The target is the mRNA interferase HigB from Deinococcus.

Target sequence: MNVIAFKTLQAFAAECPDAEASLAAWYKHVRAAEYRSFADVKADFGSADWVEGFIVFNIGGNKYRLIVSPNFTYKTFFVKHILTHRQYDNWEP

Starting nanobody, numbered sequentially along the chain: EVKLVESGGGLVQPGGSLRLSCAASGFTISDYLMGWYRQTPGKQRDLVADIITALITYYGDSVKGRFTISRDNTKNTVYLQMNSLKPEDTAVYYCAAQEFDSPEPSYWGQGTQVTVSS

Modelled complex:
């Protein structure tokens, strides 16, 4: 999958170094993969959720939520947000 | 003017090493997804590696463990360290810059030839 809006990843890794290794593992896996639907994503990321057209990934042992907007036709994930557990509780899609 | 200039290609024996450099001008490399691609005759350009941060990187399966992408923001330069080179690594290597919201690179270098032969 192409990963775009990657400045969110850069900024978050700089602010939260404990997240960077988890984001690196996520990127390596997703960049290598070709997902055709959320079902393919769920097969790779069992804790991933589908929320109103967004995919929500758990990062850093449930400390963080990585939110992407998928385009499966163009094989692209738009990085929208990386939120703490508390910030995610208040997130509106 | 945006410009990418690759260097460091050449002829090397199997098992050898090369270090490719890509000097960027007209933009700041930290604002882009920087990557290395390679092309053999009759084929499309294949992604070799790309880099978002020092740790957030990707490598193609055929180069994983042998190649290392890095960058130096102070020199506005991206590198590809190629170790344990094989004849299959023979290609033209291109530096590419992909914009924030683009699914594909917007800028390409002219390429540098890497030839691995005994």
């Amino acid at each position: 999958m192409n990963v775009i809006a990657f400045k969110t990843l850069q900024a978050f890794a700089a602010e939260c170094p404990d997240a960077e290794a988890s984001l690196a593992a996520w990127y390596k896996h997703v960049r290598a993969a070709e997902y055709r639907s959320f079902a393919d994503v769920k097969a790779d990321f069992g804790s991933a959720d589908w929320v109103e057209g967004f995919i929500v990934f758990n990062i850093g042992g449930n400390k963080y939520r990585l939110i992407v907007s998928p385009n499966f036709t163009y094989k692209t994930f738009f990085v929208k947000h990386i939120l703490t557990h508390r910030q995610y509780d208040n997130w509106e899609p | 003017e945006v410009k990418l200039v690759e260097s460091g290609g050449g002829l090397v024996q199997p098992g050898g090493s090369l270090r490719l450099s890509c000097a960027a001008s007209g933009f700041t490399i930290s604002d882009y997804l920087m990557g290395w691609y390679r092309q053999t005759p009759g084929k499309q350009r294949d992604l070799v590696a790309d880099i978002i941060t020092a740790l957030i990187t990707y490598y193609g399966d055929s180069v994983k463990g042998r190649f290392t992408i890095s960058r130096d923001n102070t020199k506005n330069t991206v590198y590809l360290q190629m170790n344990s080179l094989k004849p299959e690594d023979t290609a033209v290597y291109y530096c590419a810059a992909q914009e924030f919201d683009s699914p594909e690179p917007s800028y390409w270098g002219q390429g540098t030839q890497v030839t691995v032969s005994s």

All structures and binding effects described here are computed rather than measured.

The first step changes the binder's L to T at position 33 and F to M at position 100. L33 rests against target F6, while F100 lies against target K7 and forms a backbone-to-backbone hydrogen bond with A5. The variant is predicted to bind more weakly than the starting design, which remains the parent sequence, the best design so far. M100 keeps the old contacts, but T33 loses F6, perhaps because threonine is too short to reach the ring.

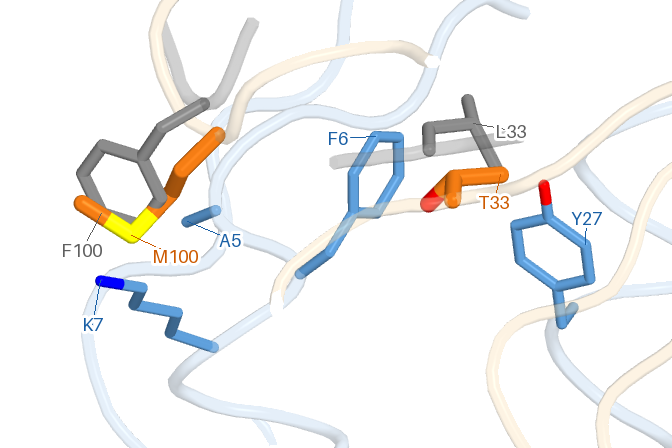
L to T at position 33 and F to M at position 100 (old side chains gray, new orange) beside target A5, F6, K7 and Y27 (blue). Here and below, any dashes link polar atoms that lie close in one sampled model; the text goes by what most predictions agree on, which may be fewer bonds.

Next come I to F at position 52 and F to I at position 100. I52 sits among target F6, Q10 and Y27, and F100 meets A5 and K7. Binding is expected to decrease sharply. The variant cannot be placed reliably on the target, so crowding by the larger ring at position 52 is only a possibility.

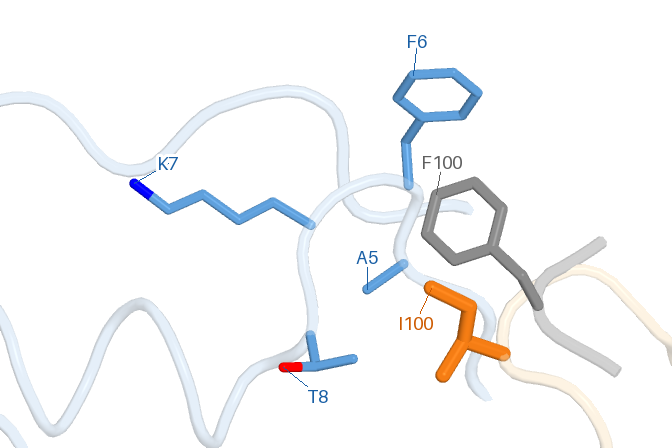
F to I at position 100, with target A5, F6, K7 and T8.

The third step pairs Y to K at position 32 with I to T at position 56. Y32 grazes target F6, whereas I56 covers E20, L23, A24 and Y27 on a target helix. The predicted outcome is a large loss of binding. No dependable complex emerges, though the loss of hydrophobic surface at position 56 may contribute.

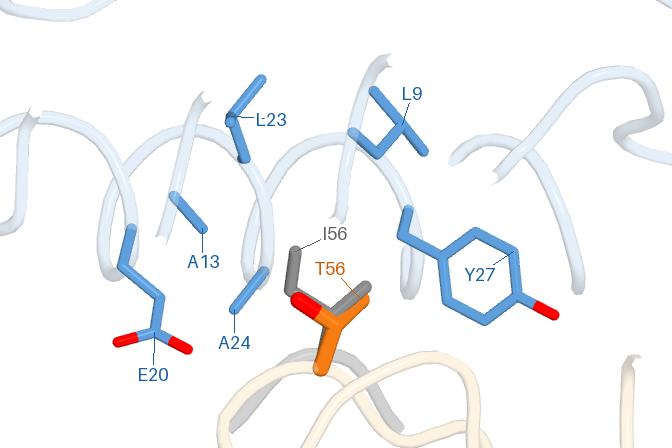
I to T at position 56, overlaid on the parent's pose, with target L9, A13, E20, L23, A24 and Y27.

Substituting S to F at position 30 alters a residue whose backbone hydrogen-bonds to target Q10. The variant shows essentially unchanged predicted binding and is not kept. F30 makes the same bond, which presumably depends little on the side chain.

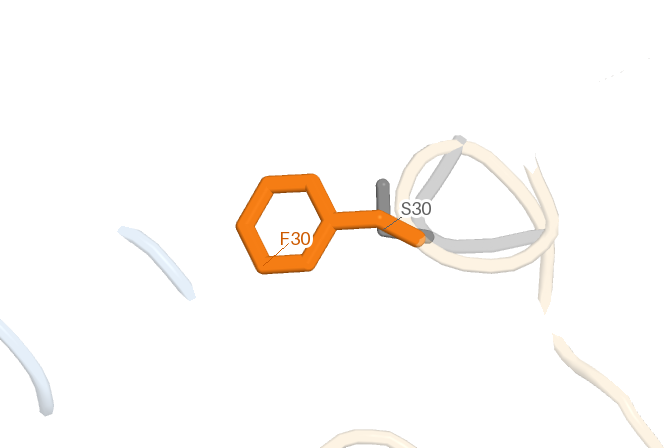
S to F at position 30, with no target residue near enough to draw.

The fifth step combines D to N at position 31 with Y to D at position 58. D31 forms a salt bridge with target K7, and Y58 lies across target Y27, R31 and A32. The pair is expected to lower affinity greatly. The bound arrangement is uncertain, but a small, charged aspartate seems a poor replacement for tyrosine's broad surface.

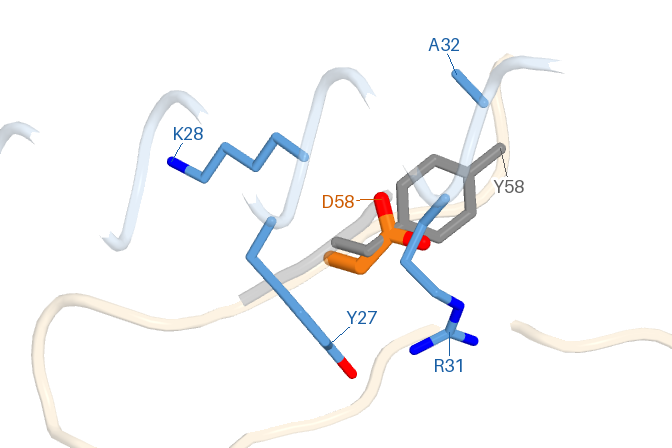
Y to D at position 58, with target Y27, K28, R31 and A32.

The following step changes D to A at position 31 and F to Q at position 100, where both old side chains contact target K7. This variant is predicted to bind more tightly and becomes the parent sequence. A31 gives up the salt bridge, but Q100 retains the bond to A5 and adds hydrogen bonds to the target backbone at F6 and K7. The backbone of binder T57 also bonds to target K28. Glutamine's amide probably satisfies exposed backbone groups where the target helix begins, which a phenyl ring cannot do.

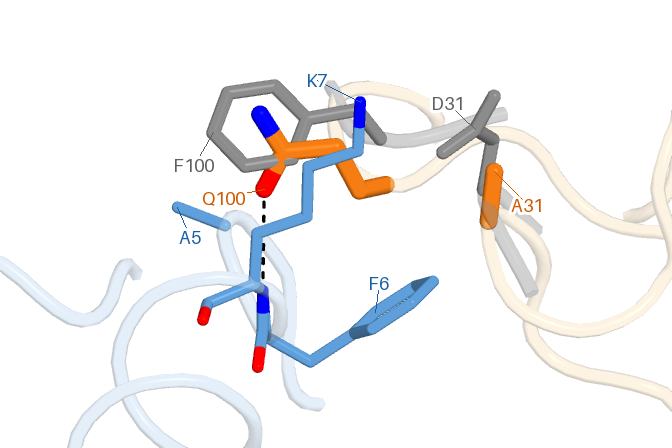
D to A at position 31 and F to Q at position 100, with target A5, F6 and K7.

Next, S to H at position 30 and L to M at position 33 alter the partners of target Q10 and F6, respectively. Binding is expected to stay about level, and the parent sequence stands. Both contacts survive, although binder P103 loses its backbone bond to target N2. Methionine apparently supplies enough nonpolar surface to replace leucine.

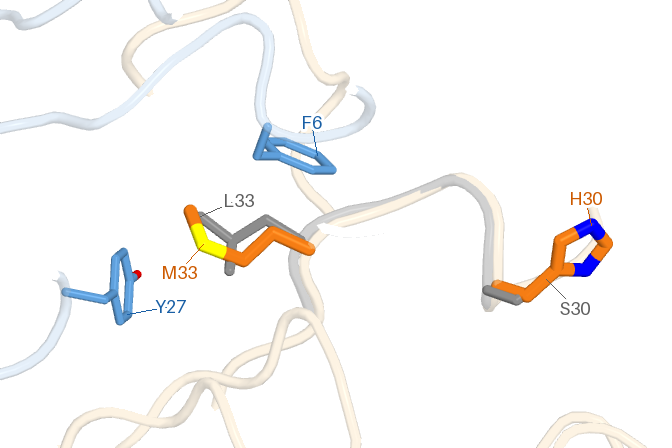
S to H at position 30 and L to M at position 33, with target F6 and Y27.

The eighth step makes I to T at position 56 alone, opposite target E20, L23, A24 and Y27. The computed outcome is a large loss of binding. Threonine holds only Y27, and the bond from binder T57 to target K28 disappears. This helix face seems to need a larger hydrophobic partner, which could also account for the third step.

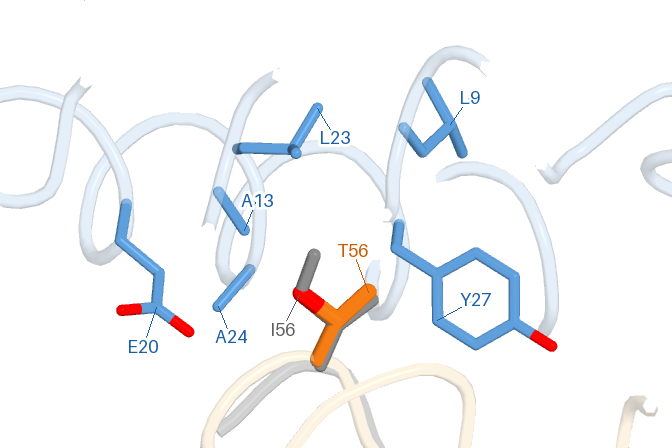
I to T at position 56, with target L9, A13, E20, L23, A24 and Y27.

Substituting Q to F at position 100 restores the original residue where glutamine bonds to the backbone of target F6 and K7. The variant shows poorer predicted binding. Phenylalanine touches both residues without those bonds, and binder T57 and P103 lose their hydrogen bonds too. With A31 held constant, this isolates a benefit of glutamine itself.

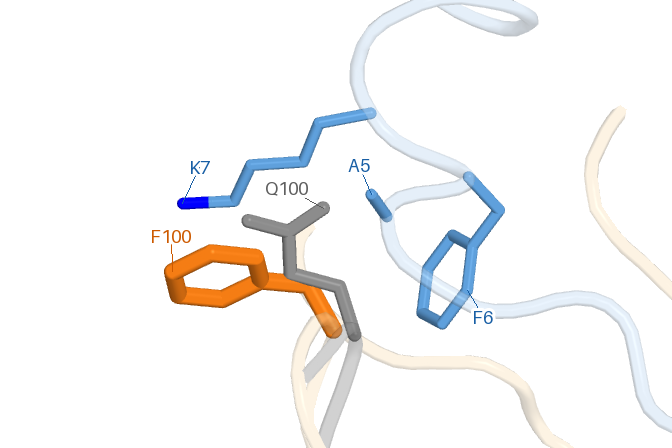
Q to F at position 100, with target A5, F6 and K7.

The tenth step is I to F at position 29, a CDR1 site with no persistent target contact. The substitution is expected to raise affinity and joins the parent sequence. F29 likewise makes no lasting contact, and binder P103 trades its hydrogen bond to target N2 for simple packing. The contacts do not explain the gain, though an effect on loop shape is conceivable.

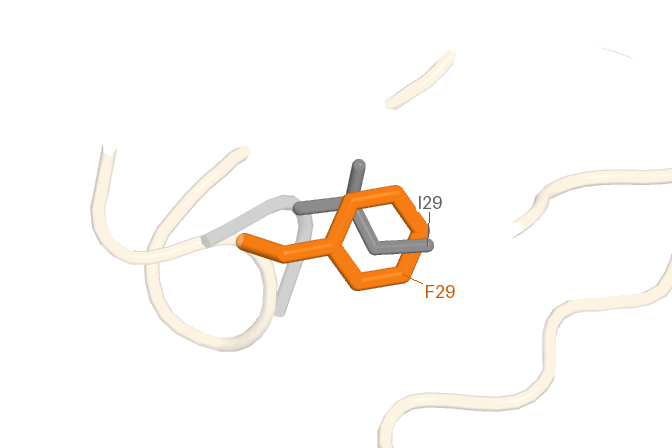
I to F at position 29, with no target residue near enough to draw.

Next is M in place of the isoleucine that touches target L23, A24 and Y27: I to M at position 56. Variant and parent are predicted to bind about equally, so isoleucine stays. Methionine keeps those contacts and reaches target L9, but binder D50 loses its hold on Y27 and binder T53 its bond to E20. Gains and losses may cancel.

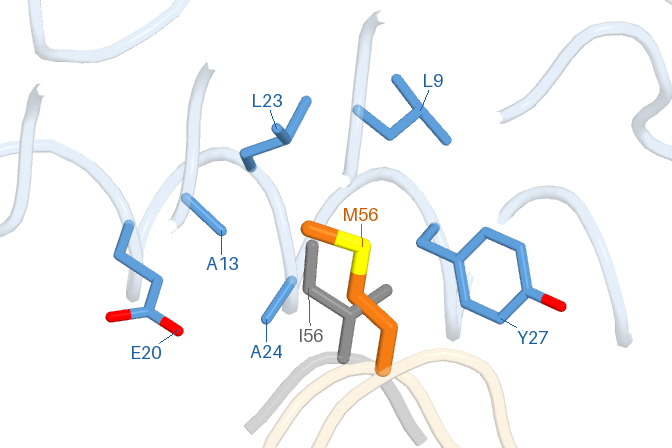
I to M at position 56, with target L9, A13, E20, L23, A24 and Y27.

The twelfth step makes Q to Y at position 100, where glutamine now bonds to target Q10 as well as the backbone of A5, F6 and K7. Binding is expected to decrease steeply. Tyrosine leans on F6 and K7, but of the hydrogen bonds only that to A5 remains. Its hydroxyl is probably in the wrong place to imitate the amide.

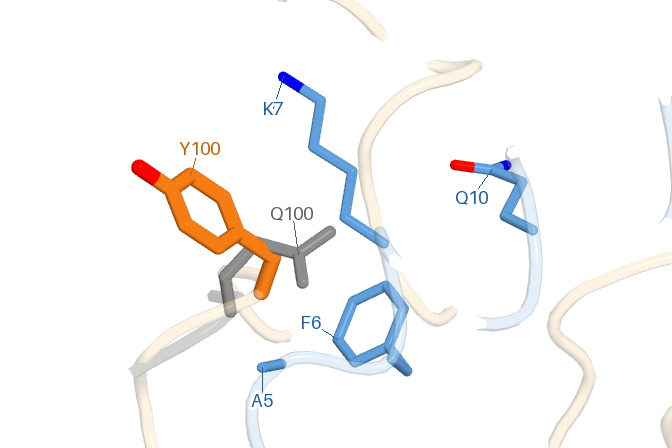
Q to Y at position 100, with target A5, F6, K7 and Q10.

Then come Y to G at position 32 and I to M at position 52. Y32 brushes target F6 and Q10, while I52 fits against both and Y27. The outcome is a large predicted loss of binding. M52 reaches target L9, but binder I56 loses L23, Q100 its bond to A5, and P103 its contact with N2. A loop loosened by glycine or a shifted fit around methionine could each spread such disruption.

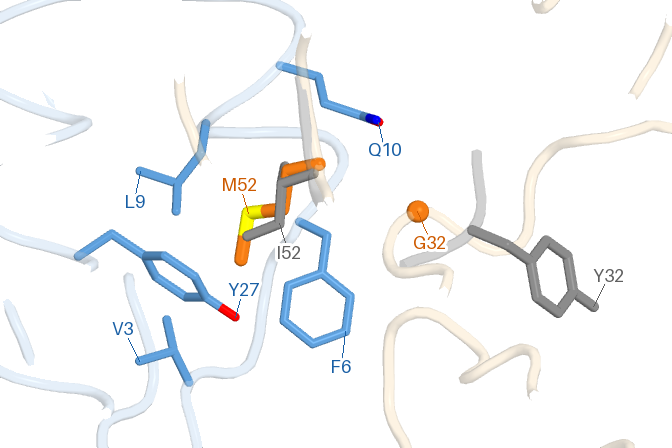
Y to G at position 32 and I to M at position 52, with target V3, F6, L9, Q10 and Y27.

The fourteenth step joins L to K at position 55 with Q to R at position 98. L55 rests on target E20, and Q98 only skims target F6. The variant shows better predicted binding and becomes the parent sequence. K55 stays against E20, now with a complementary charge. R98 hydrogen-bonds to target N2 and the V3 backbone, despite lying near the like-charged target R31, and binder P103 regains its bond to N2. Either substitution, or both, may be responsible.

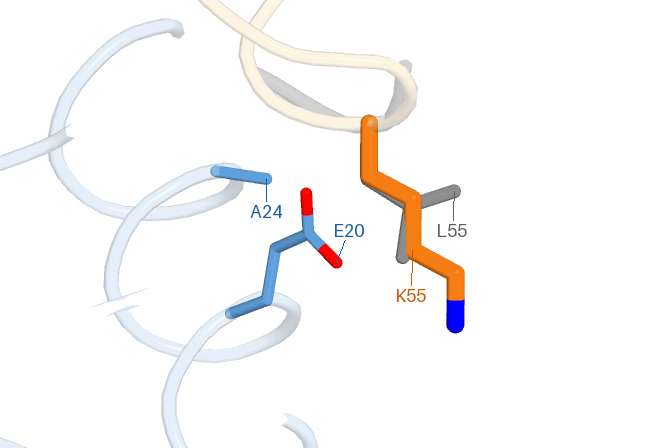
L to K at position 55, with target E20 and A24.

Next, L to K at position 33 and Q to W at position 100 replace the leucine beside target F6 and the glutamine bonded along A5 to K7. Together they are expected to lower affinity severely. No trustworthy binding geometry results, but burying a charge and exchanging the amide for a bulky ring are both plausible costs.

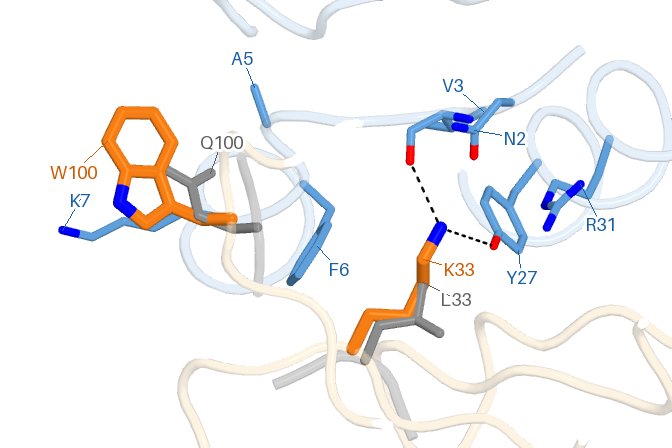
L to K at position 33 and Q to W at position 100, with target N2, V3, A5, F6, K7, Y27 and R31.

The sixteenth step makes Y to E at position 32 and D to N at position 101. Y32 has glancing contact with target F6 and Q10, and D101 with I4 and A5. The variant is predicted to bind more weakly than the parent sequence. Both sites remain peripheral, and binder Q100 even gains a bond to target Q10, so the contacts leave the loss unexplained.

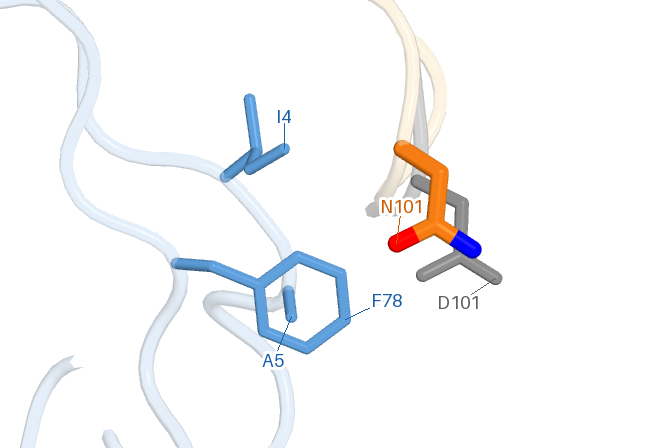
D to N at position 101, with target I4, A5 and F78.

Another step combines Y to R at position 58 with R to Y at position 98. Y58 covers target Y27, R31 and A32, and R98 bonds to N2 and V3. Binding is expected to fall far below the parent's. The modelled complex is unreliable, but R58 may repel target R31, and Y98 may be unable to reproduce arginine's bonds.

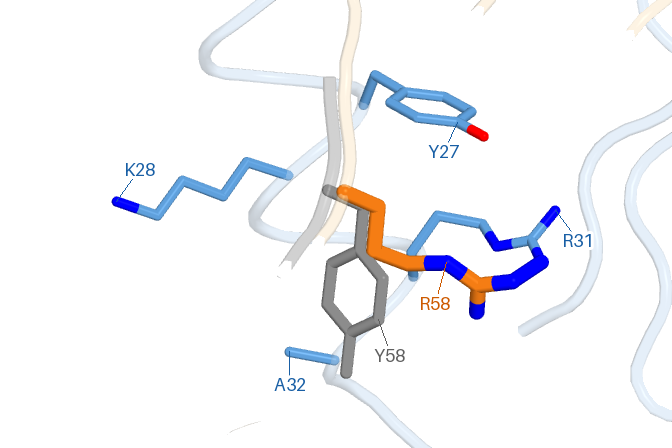
Y to R at position 58, with target Y27, K28, R31 and A32.

The eighteenth step makes L to M at position 33, beside target F6, and R to K at position 98, the partner of target N2 and V3. The predicted outcome is a loss of binding. M33 keeps F6, while K98 bonds only to N2. Since methionine is tolerated in the seventh step, the likelier cause is that lysine's single amine cannot bridge both partners as arginine's broad end group does.

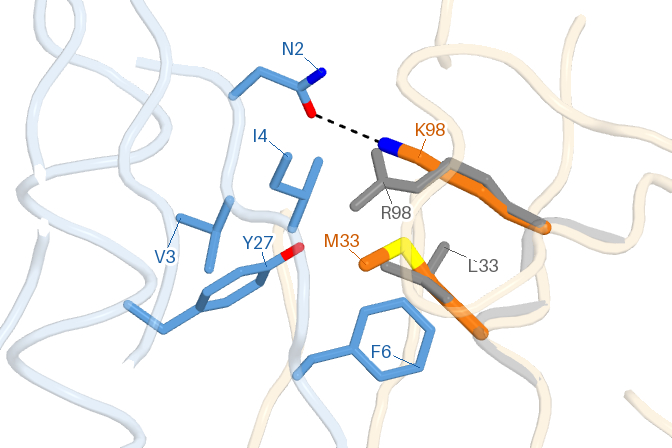
L to M at position 33 and R to K at position 98, with target N2, V3, I4, F6 and Y27.

The best design comes from the fourteenth step. It carries F29, A31, K55, R98 and Q100, has a confidently modelled interface, and is predicted to bind far better than the start.

Final sequence: EVKLVESGGGLVQPGGSLRLSCAASGFTFSAYLMGWYRQTPGKQRDLVADIITAKITYYGDSVKGRFTISRDNTKNTVYLQMNSLKPEDTAVYYCAAREQDSPEPSYWGQGTQVTVSS

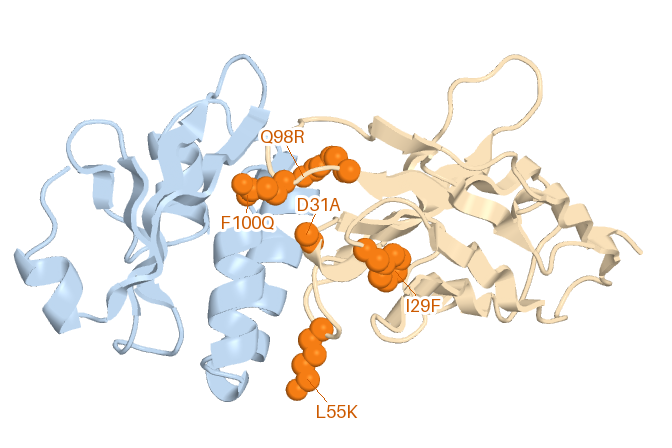
The final complex, with the target pale blue, the binder pale orange and side chains that differ from the start as orange spheres.

The predictions favor a hydrophobic binder surface against the target's helices: leucine or methionine at position 33 for F6, isoleucine at 52 between F6 and Y27, isoleucine or methionine at 56 for L23, A24 and Y27, and tyrosine at 58 across Y27, R31 and A32. Binder D50 and T53 add polar contacts to target R31 and E20, though neither is varied.

In CDR3, they favor side chains that hydrogen-bond to the target's N-terminal backbone, most clearly glutamine at position 100 and probably arginine at 98, whose gain is shared with lysine at 55. Phenylalanine at 29 helps without steady contact, position 30 is permissive, and the salt bridge from 31 appears dispensable. They disfavor threonine at 56 and aromatic rings at 100. On the weaker evidence of paired substitutions, they also disfavor polar residues at 33, charges at 58, and replacing binder Y32 or I52.